The starting design is an antibody Fv, a heavy and a light variable domain, modelled against the calcium-mediated lectin domain-containing protein of Burkholderia dolosa. Nothing here has been made or assayed, so every structure and binding outcome is a prediction.

Target: MSASNTQISLQPNTRYGATVLVNSPVVQTVTLHIDGGNANGQQFVGSAASVTSNLGTYVFSTGASGKVTLDVTSDGASSSISVRDMLSSLGCVVAGASGKNDTHQLFNDALVVFNGPLK

Starting design: VH: EVQLVESGGGLVQPGGSLRLSCAASGFTLGDNRIHWVRQAPGQGLEWVAYIRAKYGLLSYADSVKGRFTISADTSKNTAYLQMNSLRAEDTAVYYCARLYVEQIGQTLYSKLDYWGQGTLVTVSS VL: DIQMTQSPSSLSASVGDRVTITCRASQSIGDFLAWYQQKPGKAPKLLIYSASILASGVPSRFSGSRSGTDFTLTISSLQPEDFATYYCQQIDFPKMRMTFGQGTKVEIK

Structure prediction before any mutation:
């Protein structure tokens, strides 16, 4: 079984925060890999029932490519990911994920918000 | 009172098939995560398969993928393990267990909190 | 694939001894590790979950700890009922898979 992933373009050589919110009783596992950055990836694991859970913020720096890879699973099954650069600046990039469990495919089982450059 | 009871084990020839049952009481099986774990005679524990029936989610160990099928009947509060193309190395006591998961703040807690007593499957010619 | 290397495979100890069993994960698993006790002919019984949390009804002589990818189960003063086989277990939430250590048989000396 192979995992699905999504490559996201951020500003090169730039400090960002990634904040993860979950909204599903199915366990969301969010794995973030930074190409050439200052960290070897970060994983968030959590769930929520009839609430939103904030799994915290991971601060990192992008490498020369500005690329990060996001993988999301829902109780072990690969989720579909939709990405939006909210302001066409790469300063607020949001990824939303829907697992197989989300029959309406709202892309809100897990949200990953990238904020940068950090000031 | 939470209980899990396995049944359906027995003696079967190589290449044969067998269906195990895991009957749950004291909780709604379809809302929970059920795992099968096996233990060959004199050996350690080996994870086999997982089902979350409410969401149609499942996973298999590589050693059984393609030969075993996990399923559930929520109206009977029972999970099943259909074992096909059985081999001698599938000989084991088969347990079902519940994975309990709870989010508190930013932290996810998990444990296999309830286990059945097991059912023996013997595959021999 | 996450591998769990458990050591020792067996040990002999006397009542009252301090017993330490270790598991090493092949990669970071956070605190997603549990310890189980199993006696012959019985299902495994949960002792410790989330690396260090004592399960309900388990005596306080049992404890768990983590240092990086190294995990330790400690029995501070071994009792006659503690002669059993012990297993560590991790859960790989990205794939919803589990792996058990090979087991440690604790025998009377």
């Amino acid at each position: 079984m192979s995992a699905s992933n999504t490559q996201i373009s951020l500003q090169p050589n730039t400090r960002y925060g990634a904040t993860v919110l979950v909204n599903s009783p199915v366990v969301q596992t969010v794995t973030l890999h930074i190409d050439g950055g200052n960290a070897n990836g970060q994983q968030f694991v959590g769930s929520a029932a009839s609430v939103t859970s904030n799994l915290g913020t991971y601060v990192f720096s992008t490498g020369a490519s500005g690329k990060v890879t996001l993988d999301v699973t829902s109780d072990g099954a690969s989720s579909s990911i939709s990405v939006r650069d909210m302001l066409s600046s790469l300063g607020c990039v949001v990824a939303g994920a829907s697992g197989k469990n989300d029959t309406h495919q709202l892309f809100n089982d897990a949200l990953v918000v990238f904020n940068g450059p950090l000031k | 009172e939470v209980q899990l009871v396995e049944s359906g084990g027995g003696l079967v020839q190589p290449g044969g098939s067998l269906r195990l049952s895991c009957a749950a009481s004291g909780f709604t099986l379809g809302d929970n995560r059920i795992h099968w774990v096996r233990q060959a005679p004199g050996q350690g524990l080996e994870w086999v398969a997982y089902i979350r029936a409410k969401y149609g989610l499942l996973s298999y160990a590589d050693s059984v993928k393609g030969r075993f099928t996990i399923s559930a009947d929520t109206s009977k509060n029972t999970a099943y393990l259909q074992m096909n193309s059985l081999r001698a190395e599938d000989t084991a006591v088969y347990y079902c267990a519940r994975l309990y998961v709870e989010q508190i703040g930013q932290t996810l807690y998990s444990k296999l909190d309830y286990w059945g007593q097991g059912t023996l499957v013997t595959v021999s010619s | 694939d996450i591998q769990m290397t458990q050591s020792p495979s067996s040990l002999s100890a006397s009542v009252g001894d301090r017993v330490t069993i270790t598991c090493r994960a092949s990669q970071s698993i956070g605190d997603f590790l549990a310890w189980y006790q199993q006696k012959p002919g019985k299902a495994p019984k949960l002792l410790i979950y989330s690396a260090s949390i004592l399960a309900s009804g388990v005596p306080s002589r049992f404890s768990g700890s983590r240092s990086g990818t190294d995990f330790t189960l400690t029995i501070s003063s071994l009792q006659p009922e503690d002669f059993a086989t012990y297993y560590c277990q991790q859960i790989d939430f990205p794939k919803m898979r589990m792996t058990f250590g090979q087991g440690t048989k604790v025998e009377i000396k």

Numbering runs sequentially along each chain. Binder residues are marked heavy or light, and unmarked residues belong to the target.

Heavy Arg33, Tyr50 and Arg52 gather around Asp75, in a target loop, while heavy Tyr55 and Leu57 lie against Val26 in another. Heavy Leu108, light Phe32 and light Phe93 cover a nonpolar patch around Val27 and Val45. Light Pro94 meets the strand residues Thr29 and Thr73. Each variant is compared with the reference, the best design so far.

## Heavy Leu108 to Asn

Swapping heavy Leu108 to Asn is predicted to destabilize the complex greatly. The leucine, in CDR-H3, rests on Val27, Val45 and Gly46, whereas the variant has no reliable pose. A polar amide is probably a poor partner for this greasy surface.

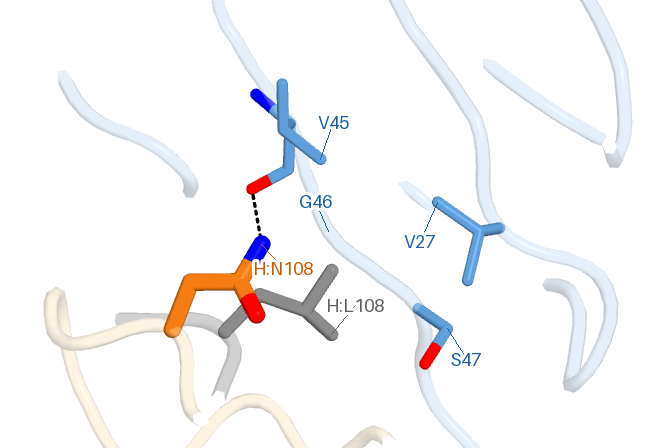
Heavy Leu108 to Asn near Val27, Val45 and Gly46, with the old side chain gray, the new one orange and target residues blue. These views use one predicted model apiece and draw its polar contacts as dashes; the text follows the consensus of the predictions, so the two can differ.

## Heavy Leu57 to Phe, light Ile53 to Thr

With heavy Leu57 swapped to Phe and light Ile53 to Thr, predicted affinity increases. In CDR-H2, the phenylalanine keeps leucine's contacts with Val26, Asp75 and Lys100 and also reaches Ser74, Ala77 and Asn101. Light position 53, in CDR-L2, has no consistent target contact either way, and heavy Gln103 slips off Gly46. The broader ring is the likelier cause, though the swaps are not separated. Both enter the reference.

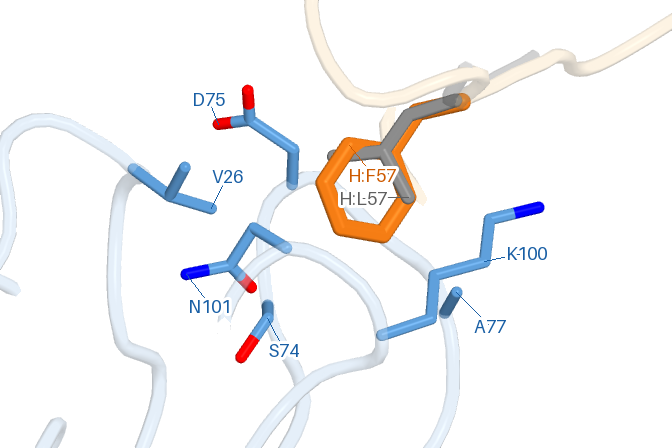
Heavy Leu57 to Phe among Val26, Ser74, Asp75, Ala77, Lys100 and Asn101.

## Heavy Leu108 to Arg

Heavy Leu108 to Arg scores far below the reference. Leucine sits on Val27 in the current model, and with arginine no dependable pose emerges. Together with the asparagine result, this suggests that the patch rejects polar groups, short or long.

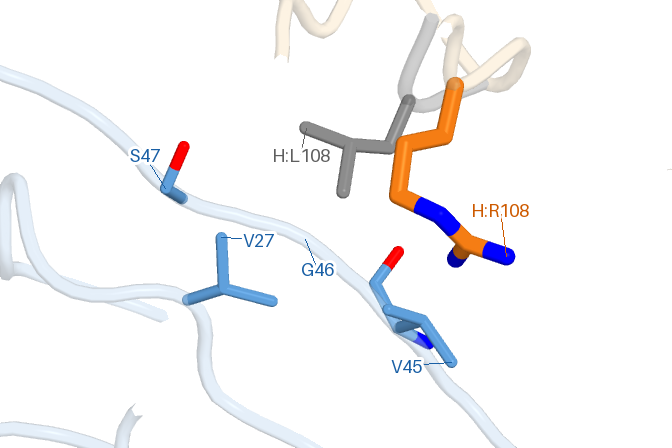
Heavy Leu108 to Arg beside Val27, Val45 and Gly46.

## Heavy Tyr50 to Arg

Heavy Tyr50 to Arg leaves predicted affinity about the same. The CDR-H2 tyrosine hydrogen-bonds to Asp75, while arginine forms a salt bridge with it and bonds to its backbone. However, heavy Arg52 loses its own bridge to Asp75, so one charge pair seems simply to replace another. The tyrosine stays.

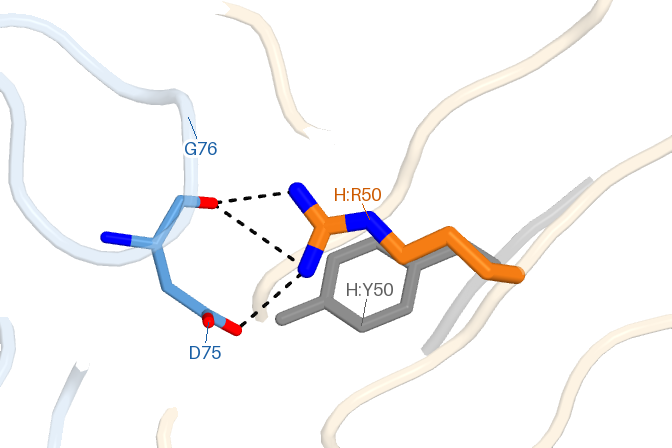
Heavy Tyr50 to Arg next to Asp75 and Gly76.

## Heavy Tyr55 to Ala, light Phe32 to Gln

Changing heavy Tyr55 to Ala along with light Phe32 to Gln is disfavored by the calculation. Alanine only grazes Val26 and Asn101, which the CDR-H2 tyrosine covers, and glutamine gives up the CDR-L1 ring's contact with Val45. Heavy Arg52 gains a hydrogen bond to the Pro25 backbone and heavy Leu108 touches Val45, apparently without compensating. Either lost ring could be responsible, and both are retained.

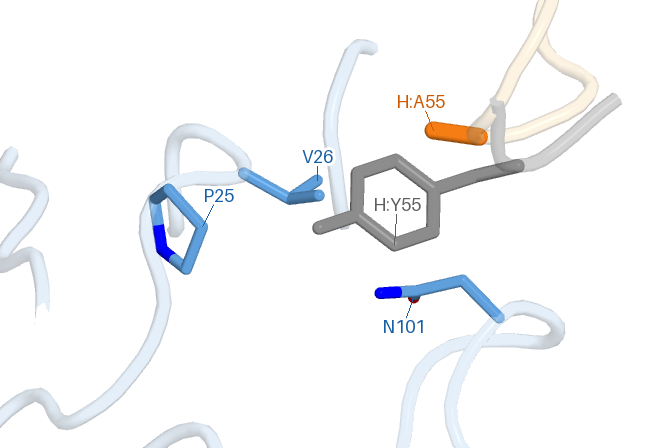
Heavy Tyr55 to Ala near Pro25, Val26 and Asn101.

## Heavy Arg33 to Glu

Heavy Arg33 to Glu makes the design far less likely to bind, by the model. This CDR-H1 arginine pairs with Asp75 and hydrogen-bonds to the Pro25 backbone, linking the two target loops. The variant finds no convincing pose, plausibly because glutamate cannot donate that bond and would repel the aspartate.

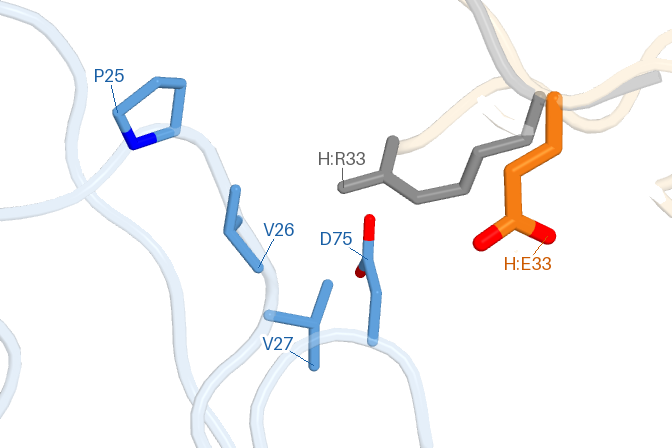
Heavy Arg33 to Glu, overlaid on the reference pose, with Pro25, Val26, Val27 and Asp75.

## Light Phe93 to Tyr

The calculation is essentially indifferent to swapping light Phe93 to Tyr. Either ring, projecting from CDR-L3, lies against Val27 and Val45. The added hydroxyl finds no target partner and appears to be merely tolerated, so phenylalanine remains.

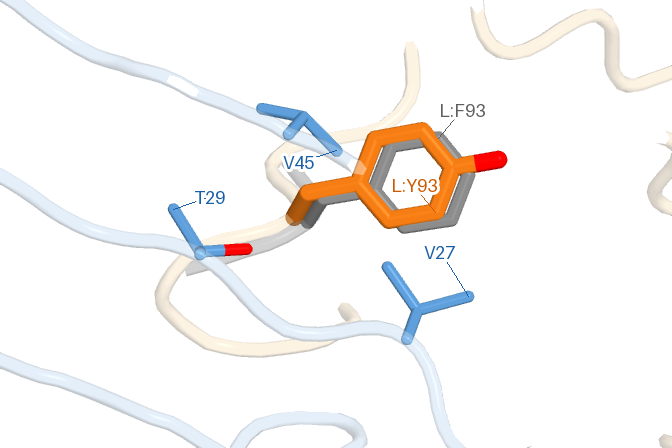
Light Phe93 to Tyr by Val27, Thr29 and Val45.

## Heavy Phe57 to Met, heavy Gln106 to Trp

The pairing of heavy Phe57 to Met with heavy Gln106 to Trp scores below the reference. Methionine still meets Val26, Ser74, Asp75 and Asn101 but misses Ala77 and Lys100. In CDR-H3, glutamine lies on Leu55, whereas tryptophan only brushes Asn54 despite its bulk. Both positions lose packing, so the cost cannot be assigned to one, and neither swap is kept.

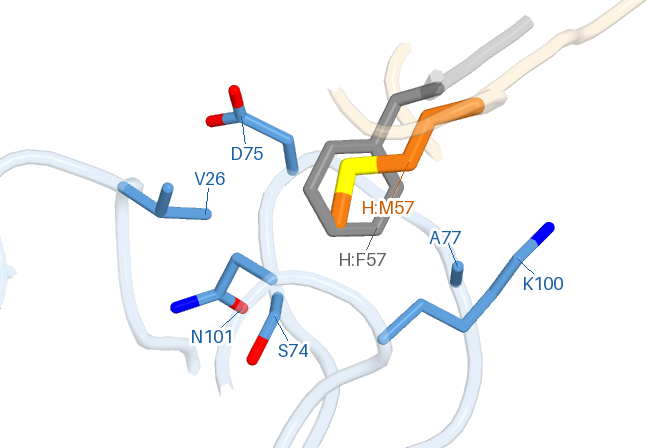
Heavy Phe57 to Met amid Val26, Ser74, Asp75, Ala77, Lys100 and Asn101.

## Light Lys95 to Arg

Predicted affinity holds steady when light Lys95 is swapped to Arg. Both side chains are long and positive, and this CDR-L3 position only skims Gly76 with either. The reference is unchanged.

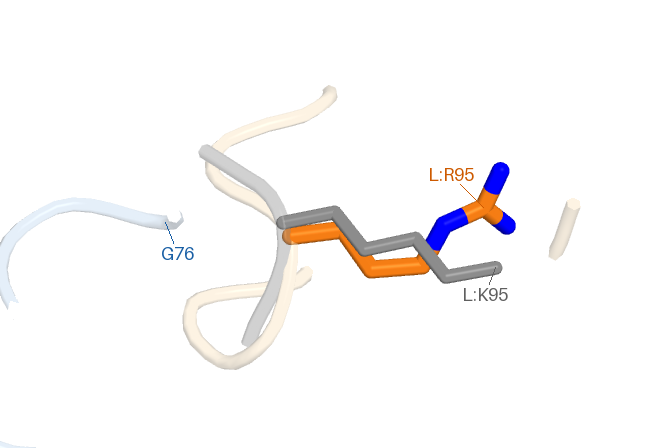
Light Lys95 to Arg near Gly76.

## Heavy Phe57 to Asn

With heavy Phe57 swapped to Asn, predicted affinity decreases sharply. Asparagine hydrogen-bonds to Asn101 and the Ser74 backbone and still touches Asp75, but abandons Val26, Ala77 and Lys100. Further bonds appear from heavy Arg52 to the Pro25 backbone and from the heavy Tyr55 backbone to Asn101. Such bonds largely replace ones made with water, which may be why they cannot make up for a buried ring.

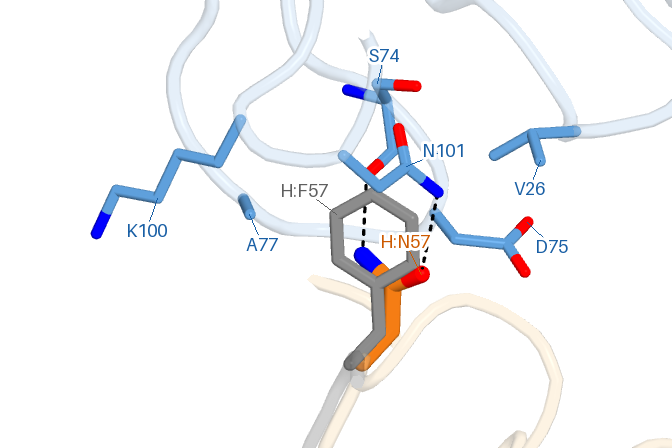
Heavy Phe57 to Asn with Val26, Ser74, Asp75, Ala77, Lys100 and Asn101.

## Heavy Tyr50 to Met

Heavy Tyr50 to Met scores level with the reference. Methionine loses the hydrogen bond to Asp75 and hardly reaches that residue. The bond therefore looks dispensable here, perhaps because heavy Arg33 and Arg52 already engage the aspartate. Tyrosine is left in place.

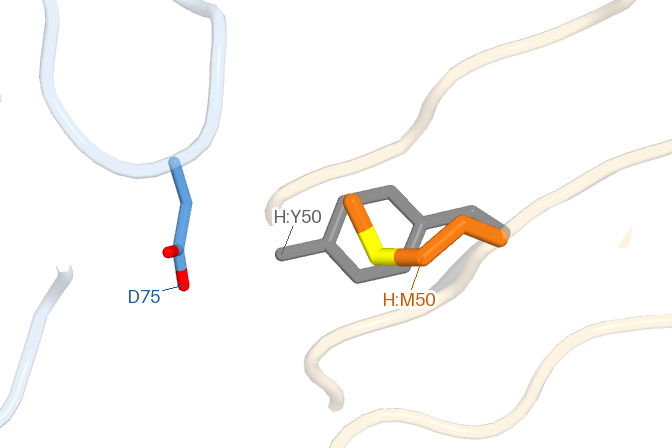
Heavy Tyr50 to Met beside Asp75.

## Light Lys95 to Ser

Swapping light Lys95 to Ser neither stabilizes nor destabilizes the predicted complex appreciably. Serine, like lysine, makes only glancing contact with Gly76, although light Met96 now settles against that glycine. Neither length nor charge seems to matter at this position, and lysine stays.

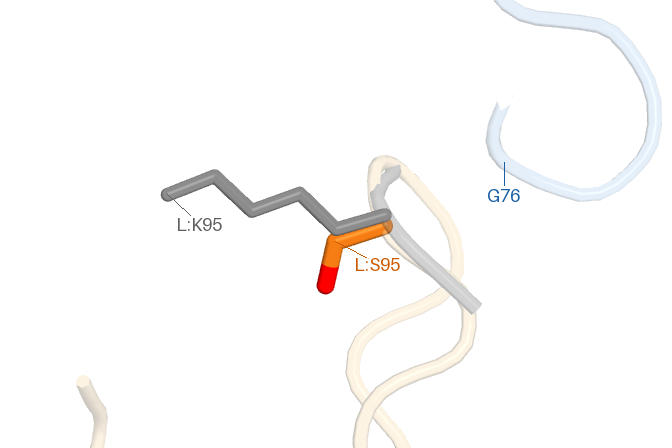
Light Lys95 to Ser near Gly76.

## Heavy Arg52 to Tyr

Heavy Arg52 to Tyr is favored by the calculation. This CDR-H2 position trades its salt bridge with Asp75 for packing against Val26, and heavy Tyr50 gains a hydrogen bond to the Asp75 backbone. With heavy Arg33 already supplying a countercharge, a ring may be more useful here than another arginine. The variant becomes the reference.

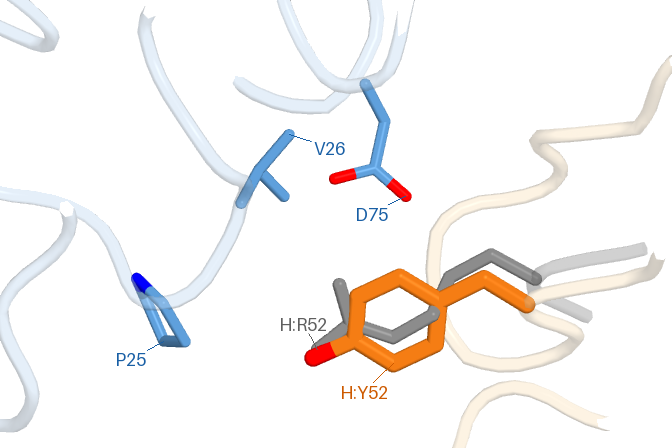
Heavy Arg52 to Tyr among Pro25, Val26 and Asp75.

## Heavy Tyr52 to Asp

A large drop in predicted affinity follows the swap of heavy Tyr52 to Asp. The ring that meets Val26 is gone, and the model cannot place the binder with confidence. As with glutamate at heavy position 33, a negative charge near Asp75 is a likely cause.

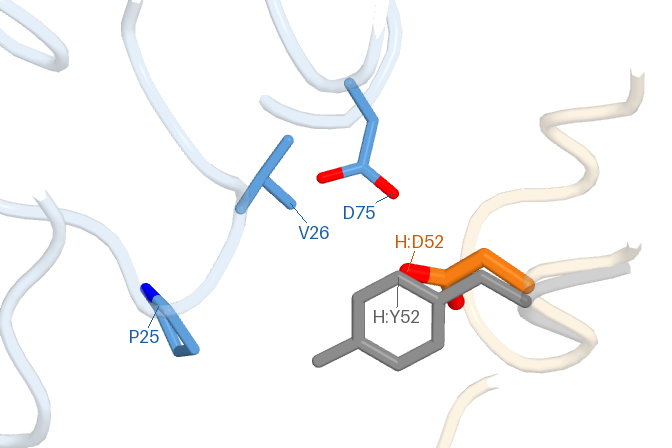
Heavy Tyr52 to Asp, overlaid on the reference pose, with Pro25, Val26 and Asp75.

## Light Pro94 to Ala

Light Pro94 to Ala is predicted to stabilize the complex. Alanine keeps proline's packing on Thr29 and its backbone hydrogen bond to Thr73, and adds a backbone bond to Thr29. Proline has no amide hydrogen and restricts the chain, so replacing it may free CDR-L3 to bond with the strand. This swap is carried forward.

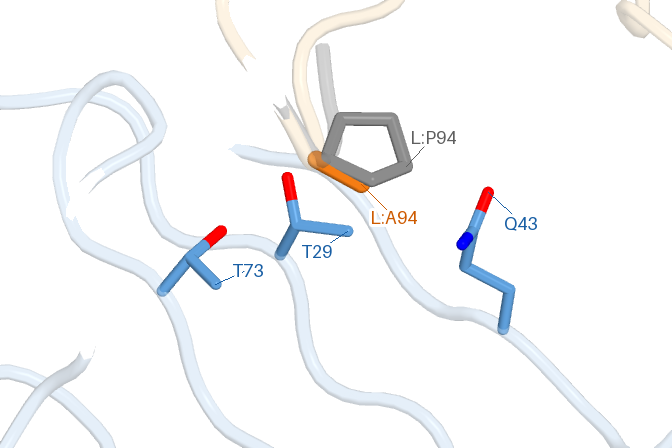
Light Pro94 to Ala by Thr29, Gln43 and Thr73.

## What the target wants

The best design carries heavy Tyr52 and Phe57 with light Thr53 and Ala94, and it scores far above the start with a confidently predicted interface.

Final design: VH: EVQLVESGGGLVQPGGSLRLSCAASGFTLGDNRIHWVRQAPGQGLEWVAYIYAKYGFLSYADSVKGRFTISADTSKNTAYLQMNSLRAEDTAVYYCARLYVEQIGQTLYSKLDYWGQGTLVTVSS VL: DIQMTQSPSSLSASVGDRVTITCRASQSIGDFLAWYQQKPGKAPKLLIYSASTLASGVPSRFSGSRSGTDFTLTISSLQPEDFATYYCQQIDFAKMRMTFGQGTKVEIK

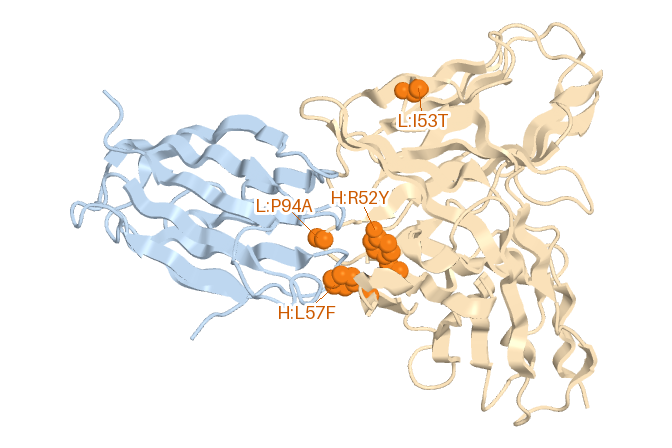
The whole final complex, with the target pale blue, the binder pale orange and side chains that differ from the start as orange spheres.

The predictions favor a positive anchor with nonpolar packing around it. Heavy Arg33 supplies the anchor, reaching Asp75 and the Pro25 backbone. Heavy position 57 does best with a broad ring spanning Val26, Ala77 and Lys100, and heavy position 108 with a nonpolar side chain over Val27. Tyrosine is preferred at heavy position 52, although its Val26 contact is not evident in the final model. At light position 94, alanine is favored over proline, probably for its backbone bonding to Thr29.

Heavy Tyr55, heavy Gln106 and light Phe32 are reasonable to keep, though each is changed only alongside another swap. Light position 93 accepts either ring tried, and heavy position 50 and light position 95 tolerate varied side chains. The calculation most strongly disfavors acidic residues facing Asp75, polar residues at heavy position 108, and exchanging the ring at heavy position 57 for a small hydrogen-bonding group.